# Tuning a nanobody against ThiS

The nanobody covers the last beta strand of the bacterial sulfur carrier protein ThiS, part of the neighbouring strand, and the start of the C-terminal tail. This surface mixes hydrophobic side chains, a few charges and exposed backbone.

Target sequence: MKILCNGEAQETPSGTRVADYLSQLGLDASSVVVECDGKILTREEYASHVLQDGSVLELIRFVGGG

Starting nanobody: QVQLVESGGGLVQPGGSLRLSCAASGFISRHHAMGWFRQDPGKEREFVAALLAAIDDTAYADSVKGRFTISRDNAKNTLYLQMNNPKPEDTAVYYCARPKEPLFSGAIEEYGYWGQGTQVTVSS

Structure prediction before any mutation:
Amino acid sequence: MKILCNGEAQETPSGTRVADYLSQLGLDASSVVVECDGKILTREEYASHVLQDGSVLELIRFVGGG
Amino acid sequence: QVQLVESGGGLVQPGGSLRLSCAASGFISRHHAMGWFRQDPGKEREFVAALLAAIDDTAYADSVKGRFTISRDNAKNTLYLQMNNPKPEDTAVYYCARPKEPLFSGAIEEYGYWGQGTQVTVSS
Repeated sequence: MKILCNGEAQETPSGTRVADYLSQLGLDASSVVVECDGKILTREEYASHVLQDGSVLELIRFVGGG
Repeated sequence: QVQLVESGGGLVQPGGSLRLSCAASGFISRHHAMGWFRQDPGKEREFVAALLAAIDDTAYADSVKGRFTISRDNAKNTLYLQMNNPKPEDTAVYYCARPKEPLFSGAIEEYGYWGQGTQVTVSS
């Protein structure tokens, strides 16, 4: 299954949820905002939202400074 | 290429107000934060405020919280810093900046695009 993430083509298994994809990237879900196909997802939606072929993700990291 | 141009700096009296503008051109995305930093001569550049348009979220340095407001004009790719009740310690060159990657941060090392700066002087 092909998706776009931050403008780059990625392959992921069919049925992958947003939470699974963030885990695969090693990202902490509490420190990332996910926009999928133009919609900002709530934190609750990460566990239930299933990526589809051609999904467009924009991941915005919240990065703390020293 | 991303270009950032600050304007609106100048002399202001304590307790007055001043609004800084940052005109952005090139590849500009609602998924990248935009921020204001400032620098006194001989000191390190410090964070003032940041805004992430995708979720309309803001962050402020403790020293300016409640006095400065960051905002933007979606139609013009222009970032603003409204400086209310400025103090002599707010005197600095103010820089507009954007991170290289889609992120929201107050950490200077995350920012890769910078304007030339605009001087703000708060009279004592």

Every structure and outcome here comes from prediction, not from measurement. Numbering is sequential along each chain, with no antibody scheme, and residues are the binder's unless marked as the target's.

At the start, R30 in CDR1 forms a salt bridge with target E35, while H31 hydrogen-bonds to that glutamate and rests against target E58 and I60. In CDR2, L52 and I55 together cover target V33, I40, I60 and F62. CDR3 runs alongside target R61 to V63, with backbone hydrogen bonds from P102 and F104 and a salt bridge from E101. Each round modifies the baseline, meaning the best design so far.

## CDR3 along the target's last strand, with a visit to CDR1

Round 1. Following L103Y and F104K, the complex shows severely impaired predicted binding. In the baseline, L103 lies against target R61 and V63, while F104 pairs its backbone with both and lays its ring on target F62. The variant cannot be placed reliably. A bulkier residue at 103 or a charge replacing the ring could be responsible, but this round cannot separate them.

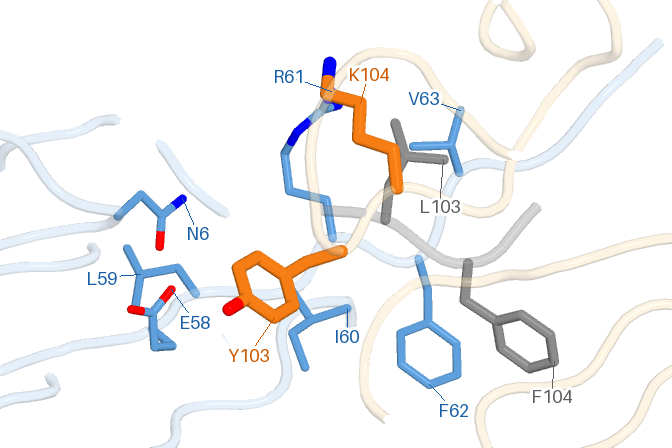
L103Y and F104K, laid onto the earlier pose near target R61, F62 and V63, with old side chains gray, new ones orange and target residues blue. Only one of the repeated predictions is pictured each time, with dashes for its possible hydrogen bonds; the discussion ignores those that don't recur across predictions.

Round 2. Under G106E, predicted affinity for the target goes up. Both glycine and glutamate only graze target V63, so the contacts do not explain the gain. Replacing a flexible glycine may steady CDR3, or the negative charge may help. E106 joins the baseline.

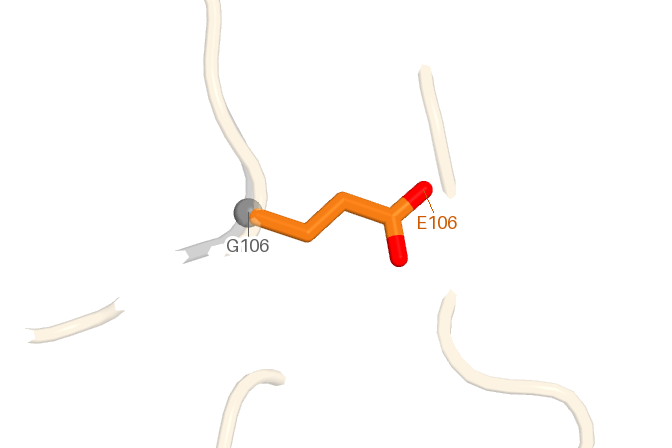
G106E, with no target residue close enough to be drawn.

Round 3. Once P102A is introduced, the nanobody is predicted to bind far more loosely. Alanine keeps the backbone hydrogen bond to target R61, so no lost contact accounts for this. Proline's ring restricts the backbone, and it plausibly holds the loop in a shape suited to pairing with the strand. P102 stays.

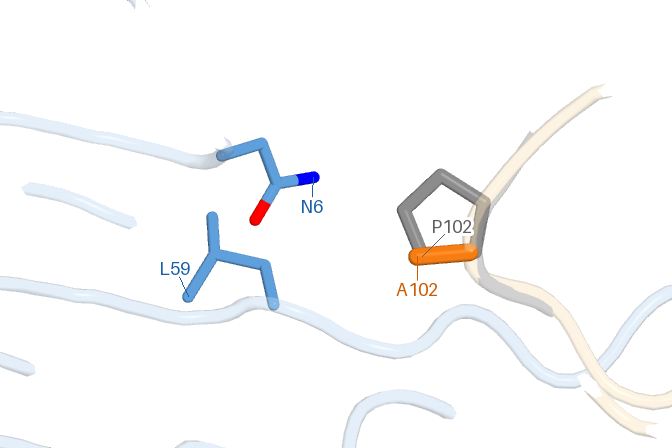
P102A, shown with target N6 and L59.

Round 4. For L103W, the computed effect on binding is strongly unfavorable. Leucine sits against target R61 and V63, whereas the tryptophan variant has no dependable bound arrangement. The large indole may not fit beside the paired backbones, which could also apply to the earlier tyrosine. The baseline keeps leucine.

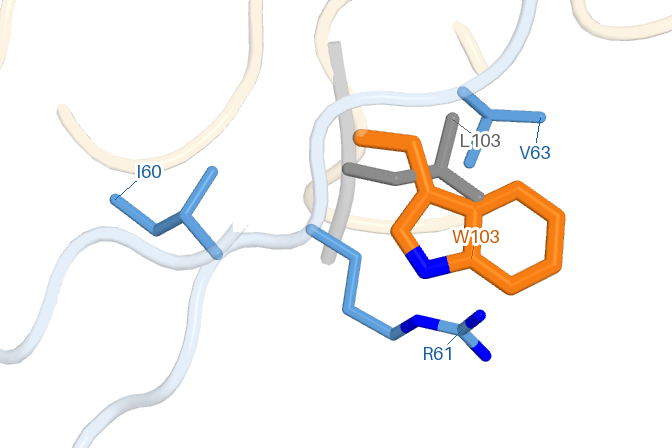
L103W beside target I60, R61 and V63.

Round 5. Following H31Q and F104P, modelled binding is greatly impaired. The baseline has H31 on target E35, E58 and I60, and F104 bonded to the target backbone, but the variant's placement is uncertain. Proline lacks an amide hydrogen to donate for strand pairing, making it a reasonable suspect, although losing the histidine may matter too. Neither change is kept.

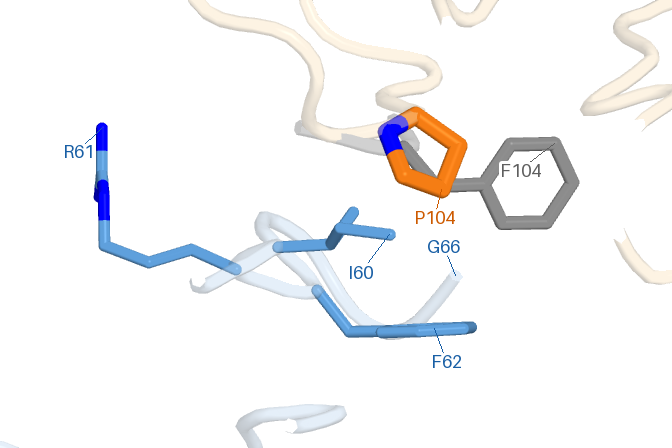
F104P, laid onto the earlier pose near target I60, R61 and F62.

## The CDR3 flanks and the target's tail

Round 6. Under P99V and A107I, computed affinity rises. Position 99 makes no lasting target contact with either side chain. A107 has none either, but isoleucine reaches target V63 and G64, while L52 loses its contact with target F62. New hydrophobic packing on the tail is an appealing explanation, though an effect of V99 on loop shape cannot be excluded. Both changes enter the baseline.

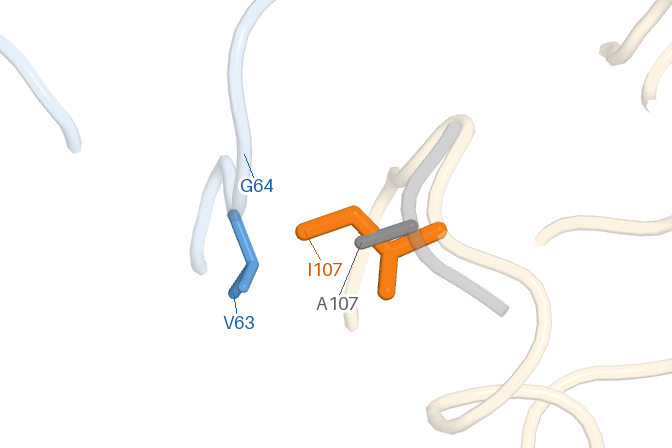
A107I beside target V63 and G64.

Round 7. With P102A made in this new baseline, the nanobody is expected to bind more loosely. The backbone bond to target R61 again survives. The penalty is smaller than before, but seeing it in two backgrounds supports a role for proline in shaping the loop. The change is dropped.

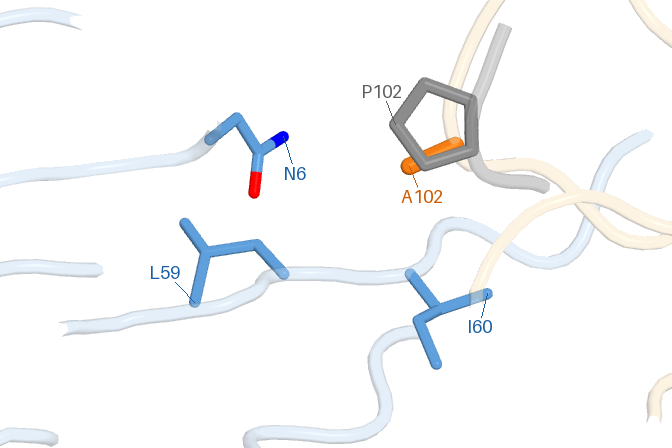
P102A, shown with target N6, L59 and I60.

Round 8. For L103S, the predicted effect on binding is essentially null. Serine still touches target R61 but gives up target V63. Elsewhere, L52 regains target F62 and E110 forms a salt bridge with target R61, which might offset the loss. Position 103 seems to tolerate shrinking much better than growing. The baseline retains L103.

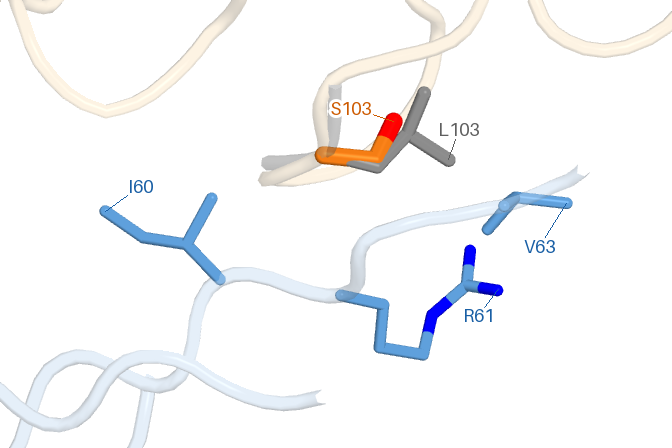
L103S beside target I60, R61 and V63.

## CDR2 and CDR3 around target I60, F62 and V63

Round 9. Following L52F, the complex shows much weaker predicted binding. Leucine rests on target I60, and with phenylalanine no convincing complex emerges. Although the patch is hydrophobic, a rigid aromatic ring is probably too large or the wrong shape for this spot. L52 remains.

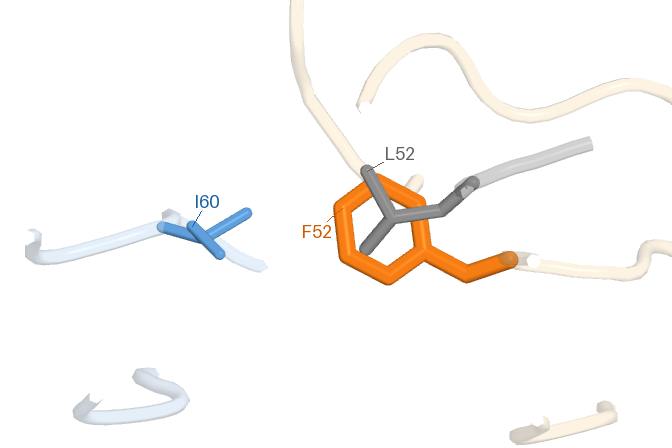
L52F next to target I60.

Round 10. Under D57H, modelled affinity goes up. Aspartate only brushes target F62, whereas histidine settles against it, and L52 recovers its own contact with that ring. An imidazole is likely a better neighbour for phenylalanine than a carboxylate, which prefers to stay hydrated. H57 is carried forward.

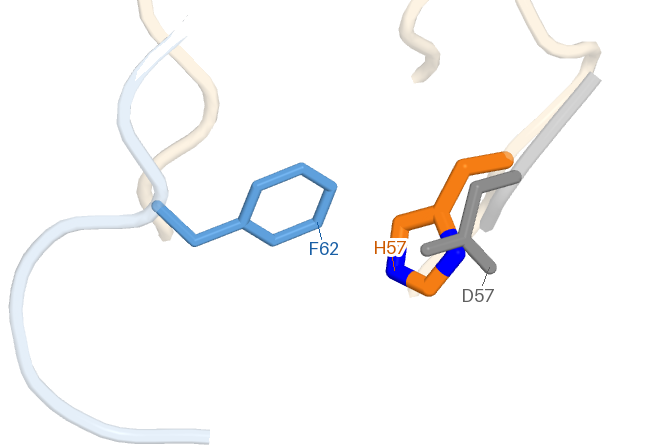
D57H next to target F62.

Round 11. Once S105M is in place, the nanobody is predicted to hold the target far more loosely. Serine nestles against target V63 and hydrogen-bonds to its backbone, while the methionine variant has no trustworthy placement. Methionine removes the hydroxyl and adds length, and either could disrupt such a close approach. S105 stays.

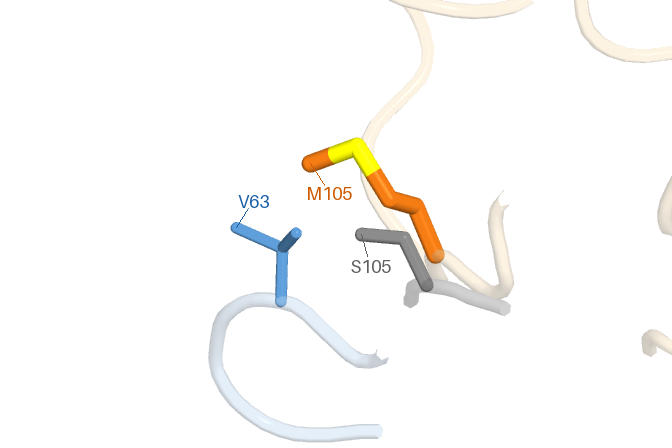
S105M next to target V63.

Round 12. The computed effect of L103S, now alongside H57, is about null. Serine again keeps target R61 and loses target V63, this time without gains elsewhere. That suggests leucine's contact with the valine contributes little and needs no compensation. The baseline is unchanged.

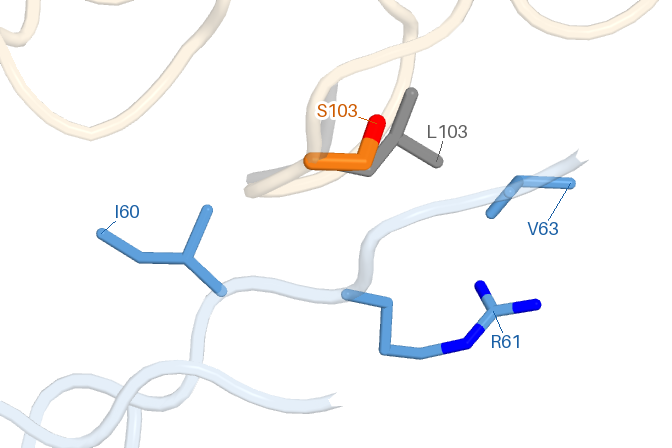
L103S, shown with target I60, R61 and V63.

## The CDR2 patch and the tail side of CDR3

Round 13. Following A54F and E106R, predicted binding is sharply impaired. A54 only skims target I40 and I60, while phenylalanine presses against both, plus target V33 and E35. However, H31 loses its packing on target E35, I55 leaves target I40, and P102 loses its backbone bond to target R61. Arginine at 106, like glutamate, stays at the fringe of the tail. The ring may wedge the interface apart, but the charge reversal could contribute as well. Both are discarded.

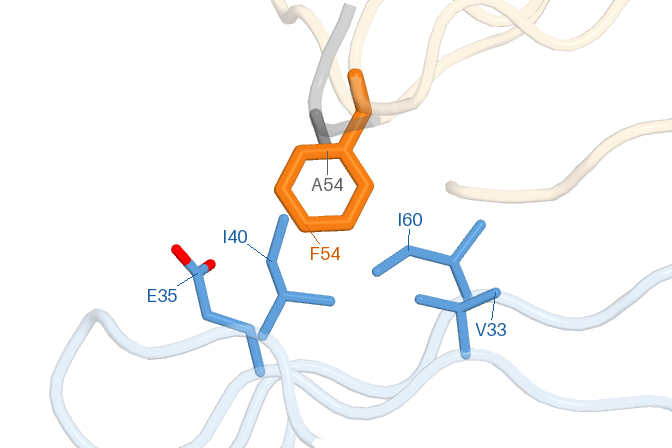
A54F among target V33, E35, I40 and I60.

Round 14. Under E106G and I107A, expected affinity falls steeply. These reversions remove the glancing contacts at 106 and the packing of I107 on target V63 and G64, leaving alanine just grazing target G65 and G66. V99 and H57 evidently cannot make up the difference. The result agrees with rounds 2 and 6 without isolating the share of position 107, and the baseline stands.

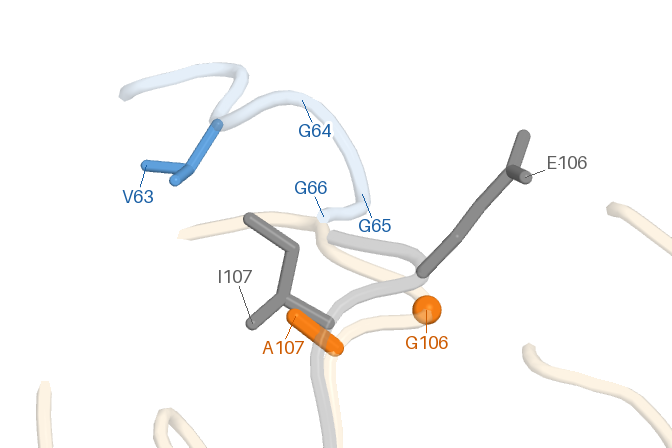
E106G and I107A beside target V63, G64, G65 and G66.

Round 15. Once L52V and E110Y are made, the nanobody is modelled as binding more loosely. The shorter valine keeps target I60 but no longer reaches target F62. Tyrosine lies on target V63 as glutamate does, while I107 loses its contact there. Thinner CDR2 packing or crowding at the tail could each explain the decline, and neither change is retained.

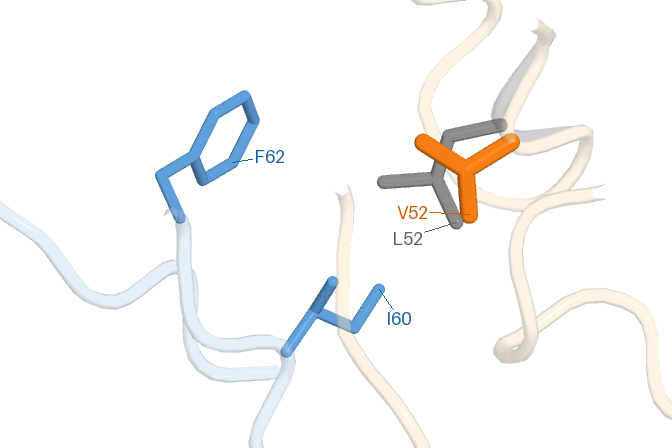
L52V beside target I60 and F62.

Round 16. For I107L, the predicted effect on binding is roughly neutral. Leucine keeps the contact with target G64 and loses the one with target V63. A similarly sized aliphatic side chain appears to serve about as well despite its different branching. I107 stays.

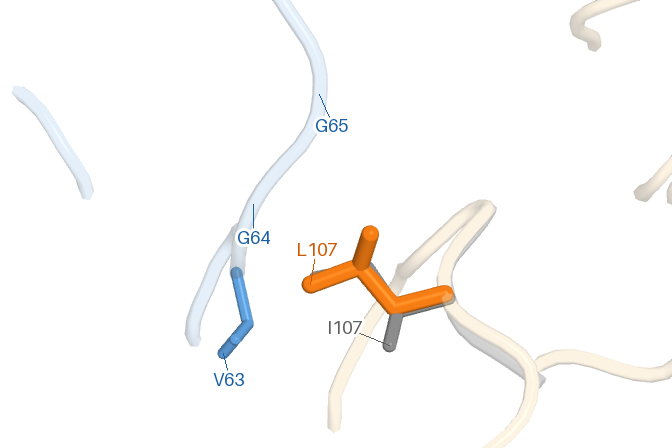
I107L beside target V63, G64 and G65.

## The whole interface

The best design is the baseline reached in round 10, carrying D57H, P99V, G106E and A107I. It is predicted to bind far better than the starting nanobody, and its interface is modelled with confidence.

Final nanobody: QVQLVESGGGLVQPGGSLRLSCAASGFISRHHAMGWFRQDPGKEREFVAALLAAIDHTAYADSVKGRFTISRDNAKNTLYLQMNNPKPEDTAVYYCARVKEPLFSEIIEEYGYWGQGTQVTVSS

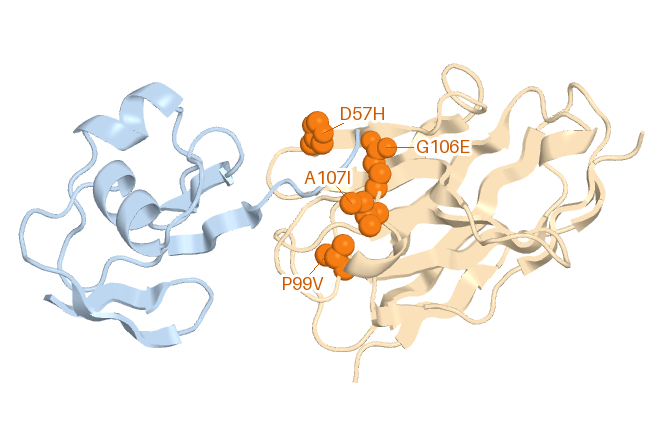
The final complex, with the target pale blue, the binder pale orange and side chains that differ from the start as orange spheres.

The predictions favor a CDR3 that pairs its backbone with target R61 and V63. That means proline at 102, the small hydrogen-bonding serine at 105, and probably phenylalanine at 104, although F104 is only ever changed alongside another residue. Position 103 accepts leucine or serine. Toward the tail, glutamate is preferred over glycine at 106, and isoleucine or leucine suits 107 in designs that also carry V99.

Around target I60 and F62, the favored arrangement is leucine at 52 and histidine at 57, with I55 extending the hydrophobic cover to target V33 and I40. R30 and H31 supply polar partners for target E35, though neither is tested alone.

The predictions argue against extra bulk at 52, 103 and 105 and against losing P102. Less directly, they warn against lysine or proline at 104, and against a ring at 54 combined with arginine at 106. They favor added packing at the edges of the site that leaves the central backbone pairing intact.